Designing a nanobody against a bacterial PLAT domain-containing protein

How can a binder grip a surface where greasy side chains lie among exposed backbone groups and acidic loops? This site on a bacterial PLAT domain-containing protein poses that problem: burying nonpolar atoms is favorable, but polar groups that lose their water need new partners. The binder is a 116-residue nanobody. All structures and binding effects here are computed, not measured.

Target sequence: MSKPNLLTKGVAQAGHMEWSDVSFTIGAEAANVINVAIQLKNGVGGNRSERTAVFAYLSDDANGDSIAGTAPDGNVAIGTDGVLIPVVADKAFYLISESDGDIDLDIGLTTGADTWYLVVVLPNGDLKVSGAITFAA

Starting nanobody: EVQLVESGGGLVQPGRSLTLSCAASGFTESINFMGWYRQAPGKQRELVAAIPFGHRLYADSVKGRFTISRDNAKNSIYLQMNSLRPEDTALYYCAAIGSLTLREYWGQGTQVTVSS

Backbone model:
Amino acid sequence: MSKPNLLTKGVAQAGHMEWSDVSFTIGAEAANVINVAIQLKNGVGGNRSERTAVFAYLSDDANGDSIAGTAPDGNVAIGTDGVLIPVVADKAFYLISESDGDIDLDIGLTTGADTWYLVVVLPNGDLKVSGAITFAA
Amino acid sequence: EVQLVESGGGLVQPGRSLTLSCAASGFTESINFMGWYRQAPGKQRELVAAIPFGHRLYADSVKGRFTISRDNAKNSIYLQMNSLRPEDTALYYCAAIGSLTLREYWGQGTQVTVSS
């Protein structure tokens, strides 16, 4: 039977790198809009519990290699949760989540068909790339 | 007083190289975003390259030819522009966003002209 272990002085300095992740939920196209929900995660797989700033951009490429050449013509805006600060209109944004890590975007395309990928750059420099955000003609 | 000062622009022949520099001073908060924009006559300002959270992001038209880098100790960013083309002719601006205030700051720009 082992004795109870108490943390000794100084052991609280041991750290682990915070693992951050993102969960994307891509909605169905309705009225020329697709909602993309973004859930920021903490280092243990739960939702972040504080307002968190991330950078995001649209890419034409599933790997997120470059900023999109053409912006969606129906704009990119906050749907319900979060704050969006444009860096490049409708292509690149500084995003701030709600206190539970939620952000959602309404992406509009009124003309034609096209596909974008949403890329989130986390504060540690990691990229998280969504599935295809596809608008039908 | 927050200042962004660009330098390194000039007149060069196609195919040549230039290095742009941007020095930031007067910030009382950390800077999460720095980047380069350009504006050619009669066109809208466009992003050329940025380095959010250390991730290098480029416009498609310059990828493979331009390289952004950052020196955090000097609060400076650089743009190495290789294989310059006449369509790269523009006024190049440095921009930054403060991490706490989220305010945008812009330099006055440096002209790059690529012509024979």

Numbering runs sequentially along each chain, not by an antibody scheme. Every substitution is in the binder, and each variant is compared with its parent, the best design so far.

1. Does the variant with F to N at position 33 and P to S at position 52 lose affinity for the target? Yes, much predicted affinity is lost. In the parent, F33 of CDR1 and P52 of CDR2 both lie against target F55, and F33 also meets target V87. The variant cannot be placed reliably. Small polar side chains probably cover this greasy patch poorly, and neither is kept.

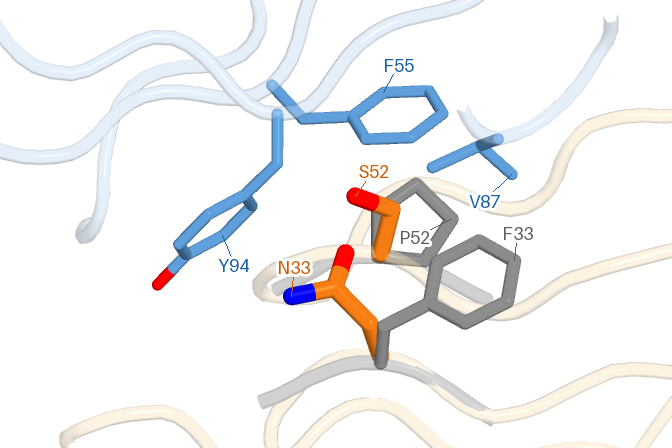
F to N at position 33 and P to S at position 52 are overlaid on the parent's pose, with old side chains gray, new ones orange, and target F55, V87 and Y94 blue. In every panel, a dashed line is a polar contact in that particular model; the text follows the consensus of the predictions, so the two can differ.

2. Could P to L at position 52 boost the binder's hold on the target? No, it is predicted to reduce binding sharply, so proline stays. No dependable model of the complex emerges. Because leucine is also nonpolar, the fit against target F55 may depend on proline's compactness or on the way its ring restrains CDR2.

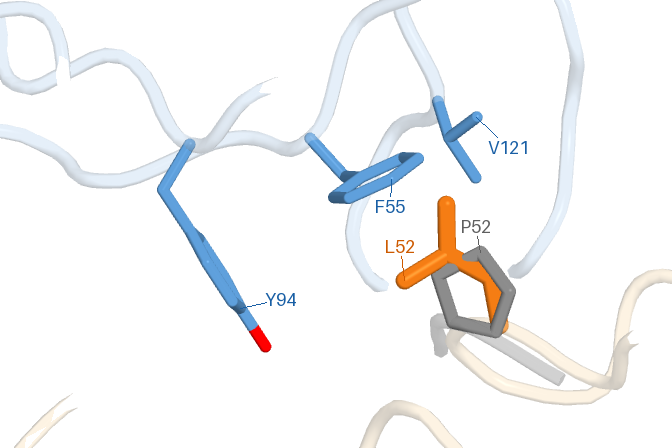
P to L at position 52 is shown with target F55, Y94 and V121.

3. Can you say whether P to M at position 52, with H to M at position 55, raises binding? It doesn't; it greatly lowers predicted binding, and the parent stands. Besides removing the proline beside target F55, the variant gives up a histidine that hydrogen-bonds to target Y57 and touches target V121 and L127. Methionine is a poor hydrogen-bond partner, but the new arrangement is uncertain and either substitution could be responsible.

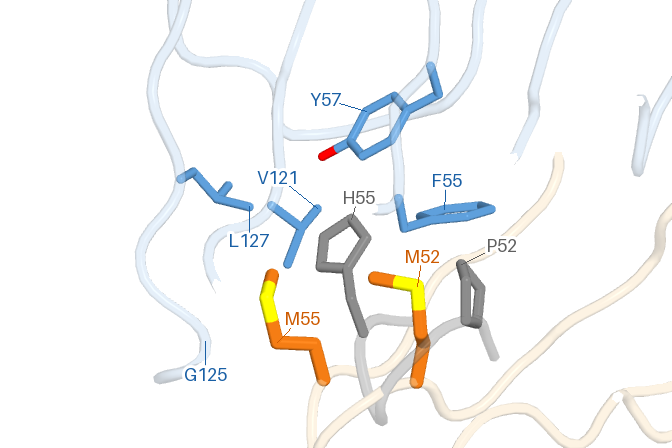
P to M at position 52 and H to M at position 55 appear with target F55, Y57, V121 and L127.

4. In which direction do F to Y at position 53 and L to M at position 57 push binding? Upward, by prediction, and this variant becomes the parent. Y53 keeps phenylalanine's neighbors, target V54, F55, Y94, V121, L122 and P123. M57 keeps target F55, Y57 and I67 but leaves S66. Binder H55 gains packing against target Y57, while binder Y37 loses its hydrogen bond to the target V87 backbone and binder D60 approaches the like-charged target D60. These mixed changes do not clearly explain the gain.

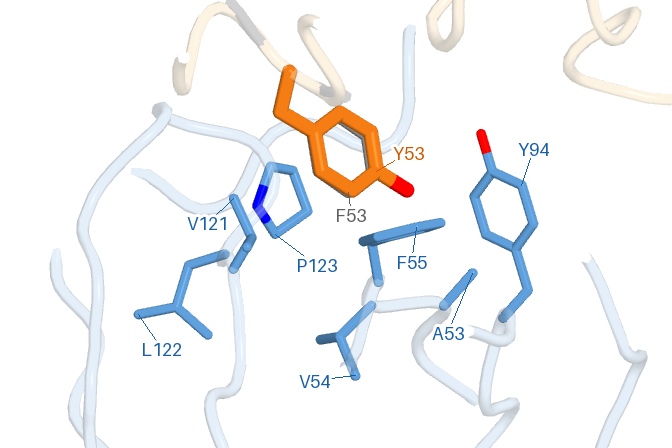
F to Y at position 53 is shown among target V54, F55, Y94, V121, L122 and P123.

5. Is the variant with Y to P at position 53 and I to L at position 97 a gain or a loss, in your view? Seemingly a heavy loss, as modelled, so it is dropped. The parent's Y53 spans a broad hydrophobic patch, and I97 in CDR3 touches target V87 and Y94. The variant has no trustworthy placement. Proline plausibly leaves the patch uncovered and bends the loop, though leucine's different branching may also matter.

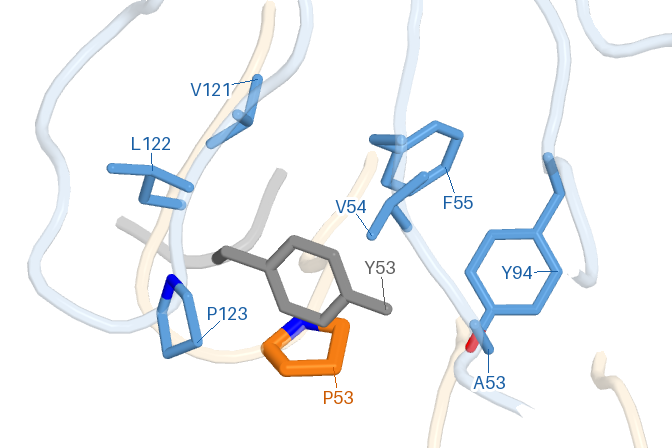
Y to P at position 53 is shown with target F55, Y94, V121 and P123.

6. Is the variant with P to L at position 52 and M to S at position 57 likely to gain or lose affinity? It is expected to lose a great deal, and is set aside. Both parent residues touch target F55, with M57 also reaching target Y57 and I67; their replacements' contacts are unresolved. Leucine alone already fares badly in variant 2, so this says little about serine.

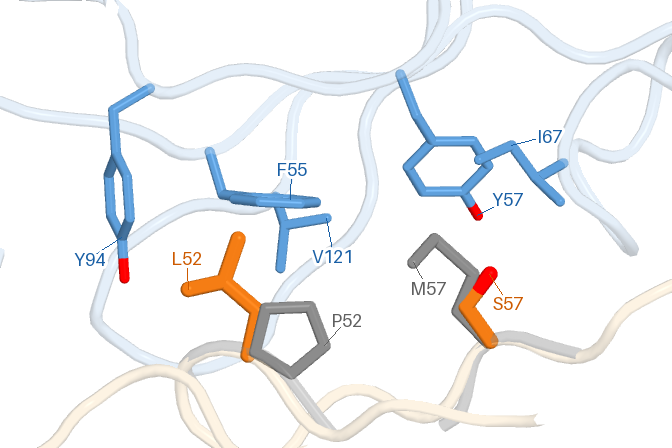
P to L at position 52 and M to S at position 57 are overlaid on the parent's pose beside target F55, Y57 and I67.

7. Does the variant with E to R at position 104 lose affinity for the target? No, it gains predicted affinity and becomes the parent. The CDR3 glutamate only grazes target V87, whereas arginine lies against it and hydrogen-bonds to its backbone. Binder Y37 also regains its bond to that backbone. Arginine probably suits this spot because it is longer and, unlike a carboxylate, can donate a hydrogen bond to a carbonyl.

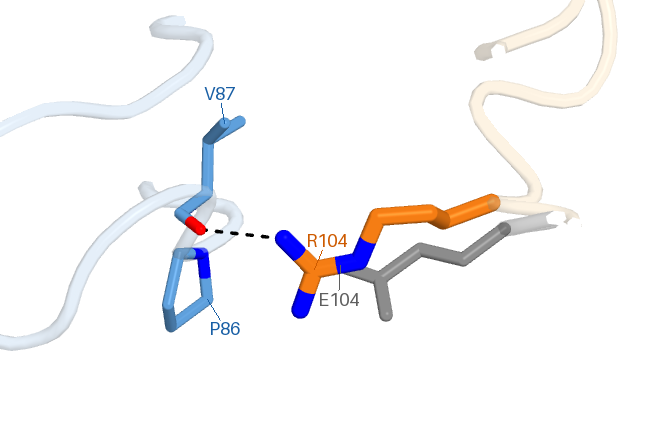
E to R at position 104 is shown beside target P86 and V87.

8. Could Y to L at position 53, with I to M at position 97, boost affinity? No, computed binding falls steeply, and the parent is retained. The contacts of Y53 around target F55 and V121, and of I97 with target V87 and Y94, give way to an ill-defined complex. Both replacements are hydrophobic, which suggests that shape matters at one or both positions.

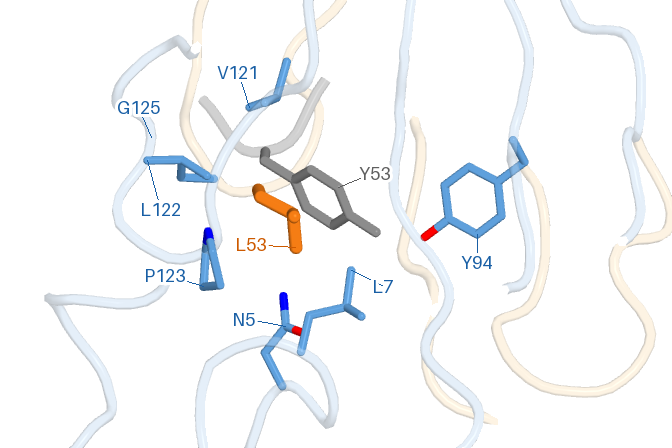
Y to L at position 53 is shown with target Y94, V121, L122 and P123.

9. Can you say whether F to Y at position 33, with H to Y at position 55, raises binding? It doesn't; predicted binding is far lower, and the pair is rejected. Y33 still meets target F55, V87 and Y94. Y55 preserves histidine's contacts and adds a hydrogen bond to the target G64 backbone. Elsewhere, binder Y37 loses its bond to target V87, and binder K63 its packing against target D65. These modest shifts hardly account for so large a drop.

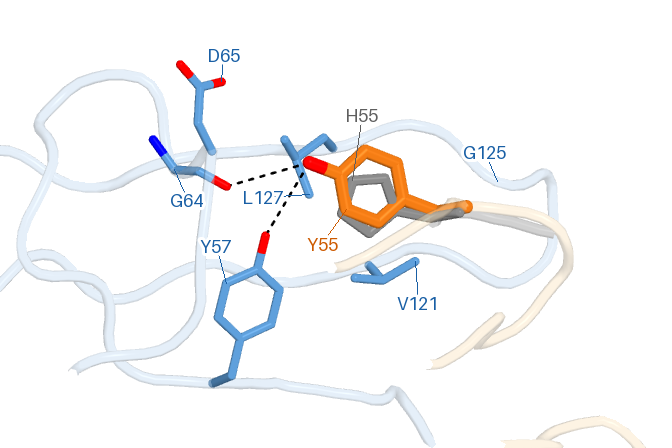
H to Y at position 55 is shown with target Y57, G64, D65, V121 and L127.

10. In which direction do F to I at position 33 and Y to L at position 53 push binding? Far downward in the prediction, so neither is adopted. Two aromatic rings that touch target F55 become branched aliphatic groups, and no reliable bound arrangement results. Losing those broad, flat surfaces is a plausible cause, although their shares cannot be separated.

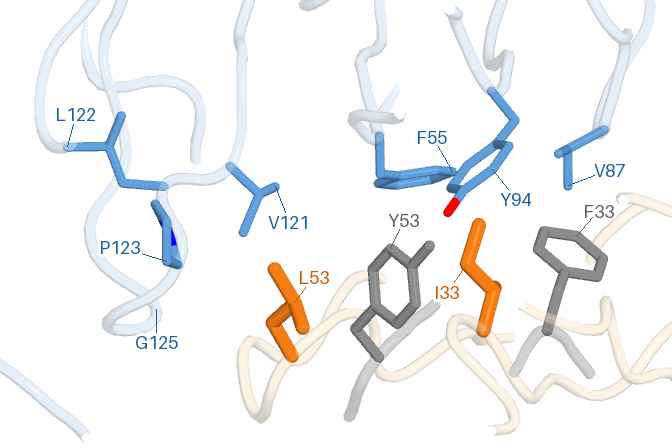
F to I at position 33 and Y to L at position 53 appear with target F55, V87, Y94 and V121.

11. Would you call I to R at position 97, with L to V at position 102, a gain or a loss? Seemingly a large loss in computed binding, leaving the parent in place. Binder I97 covers target V87 and Y94, and binder L102 covers target I85 and Y94. Where the variant sits is unclear. Arginine may force a charge into nonpolar surroundings, and valine may be too short.

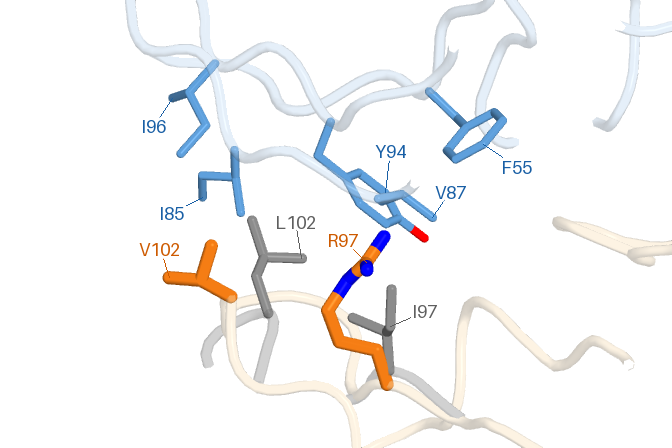
I to R at position 97 and L to V at position 102 are overlaid on the parent's pose near target I85, V87 and Y94.

12. How would you assess the variant with N to Y at position 32 and L to V at position 102? It is predicted to lose much of its affinity and is discarded. The parent's N32 only brushes target Y94, and the model is too uncertain to show whether tyrosine adds contact. The ring might crowd the interface, or shortening L102 might loosen packing against target I85 and Y94.

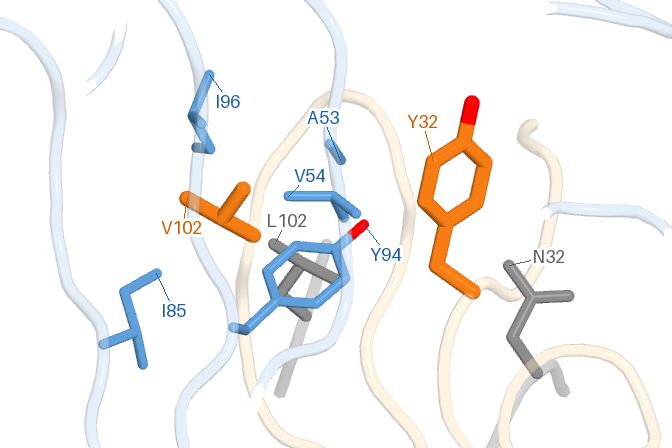
N to Y at position 32 and L to V at position 102 appear with target A53, I85, Y94 and I96.

13. Does the variant with F to Y at position 33 and R to E at position 103 lose affinity? No, it gains modelled affinity, and both substitutions carry forward. Y33 keeps target F55 and V87, though it and binder Y53 leave target Y94, and binder Y37 loses its bond to target V87. R103 has no stable partner, while E103 just reaches target K3, perhaps drawn by its positive charge. Binder L100 now forms a backbone-to-backbone hydrogen bond with target L6 and rests against target L7. This extra foothold may explain the gain, but neither substitution can claim it alone.

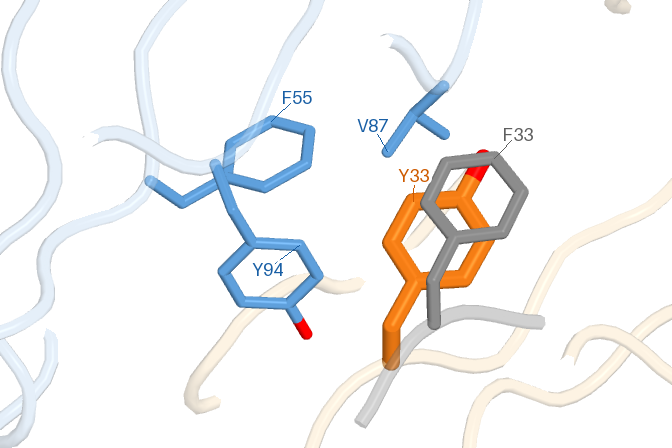
F to Y at position 33 is shown with target F55, V87 and Y94.

14. Could H to Y at position 55, with I to M at position 97, boost binding? No, it is expected to reduce binding greatly, so the parent stays. Y55 again adds a bond to the target G64 backbone, and M97 keeps isoleucine's partners, target V87 and Y94. Binder Y53 regains target Y94, while binder L100 slips off target L7. The contacts leave the size of the loss unexplained. Tyrosine at 55 is a suspect, given variant 9, but methionine at 97 also appears in variant 8.

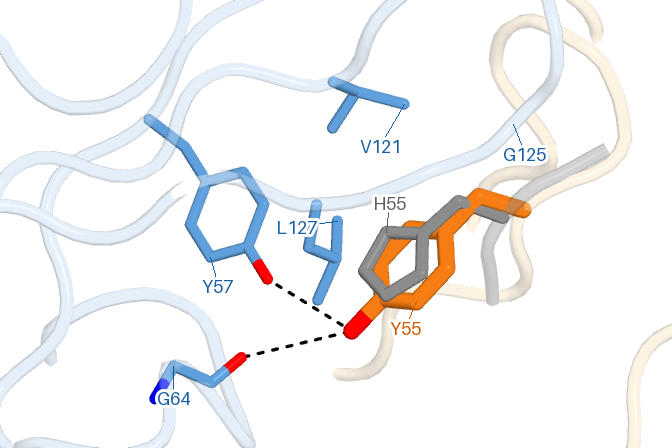
H to Y at position 55 is shown beside target Y57, G64, V121 and L127.

15. Can you say whether M to V at position 57, with L to V at position 102, raises binding? It doesn't; it lowers predicted binding severely, and neither is kept. The parent's M57 reaches target F55, Y57 and I67, and its L102 now bridges target L6 and Y94. The variant finds no convincing position on the target, perhaps because short, beta-branched valine cannot span one or both gaps.

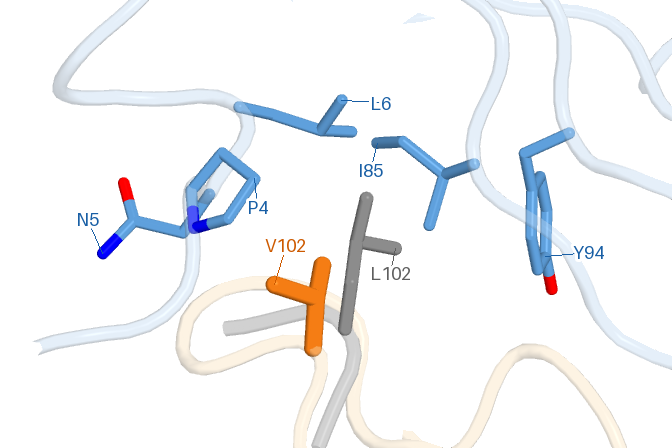
L to V at position 102 is shown with target L6, I85 and Y94.

The best design overall is variant 13, which has a confidently modelled interface and is predicted to bind far better than the start. It carries F to Y at positions 33 and 53, L to M at position 57, R to E at position 103, and E to R at position 104.

Final nanobody: EVQLVESGGGLVQPGRSLTLSCAASGFTESINYMGWYRQAPGKQRELVAAIPYGHRMYADSVKGRFTISRDNAKNSIYLQMNSLRPEDTALYYCAAIGSLTLERYWGQGTQVTVSS

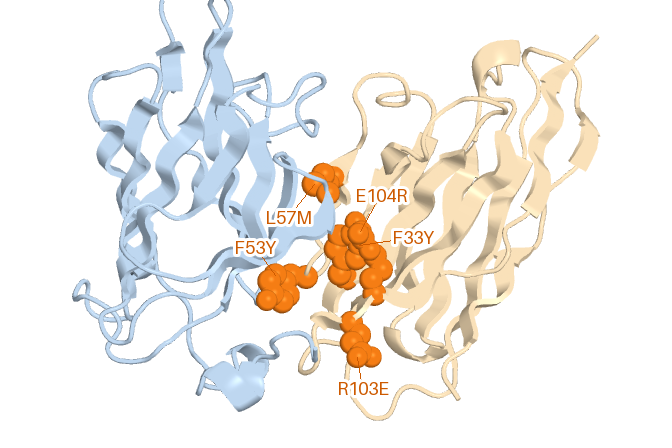
The whole final complex shows the target in pale blue and the binder in pale orange, with side chains that differ from the start as orange spheres.

What does this target want from a binder? The predictions favor a closely fitted hydrophobic cover over target F55: aromatic rings at binder positions 33 and 53, proline at 52, and a long nonpolar side chain at 57. In CDR3 they favor isoleucine at 97 and leucine at 102 beside target Y94.

Around that core, the predictions favor well-placed polar contacts. Binder H55 bonds to target Y57, binder R104 bonds to the target V87 backbone, and binder K63 forms a salt bridge with target D65. The backbones of binder Y58 and L100 pair with those of target I67 and L6, respectively. Glutamate at 103 is favored in combination with tyrosine at 33.

The predictions argue most directly against leucine at 52. Paired substitutions also caution against removing the rings at 33 and 53, replacing H55 or I97, and shortening 57 or 102. Neither keeping a residue hydrophobic nor adding a hydrogen bond guarantees that predicted binding holds.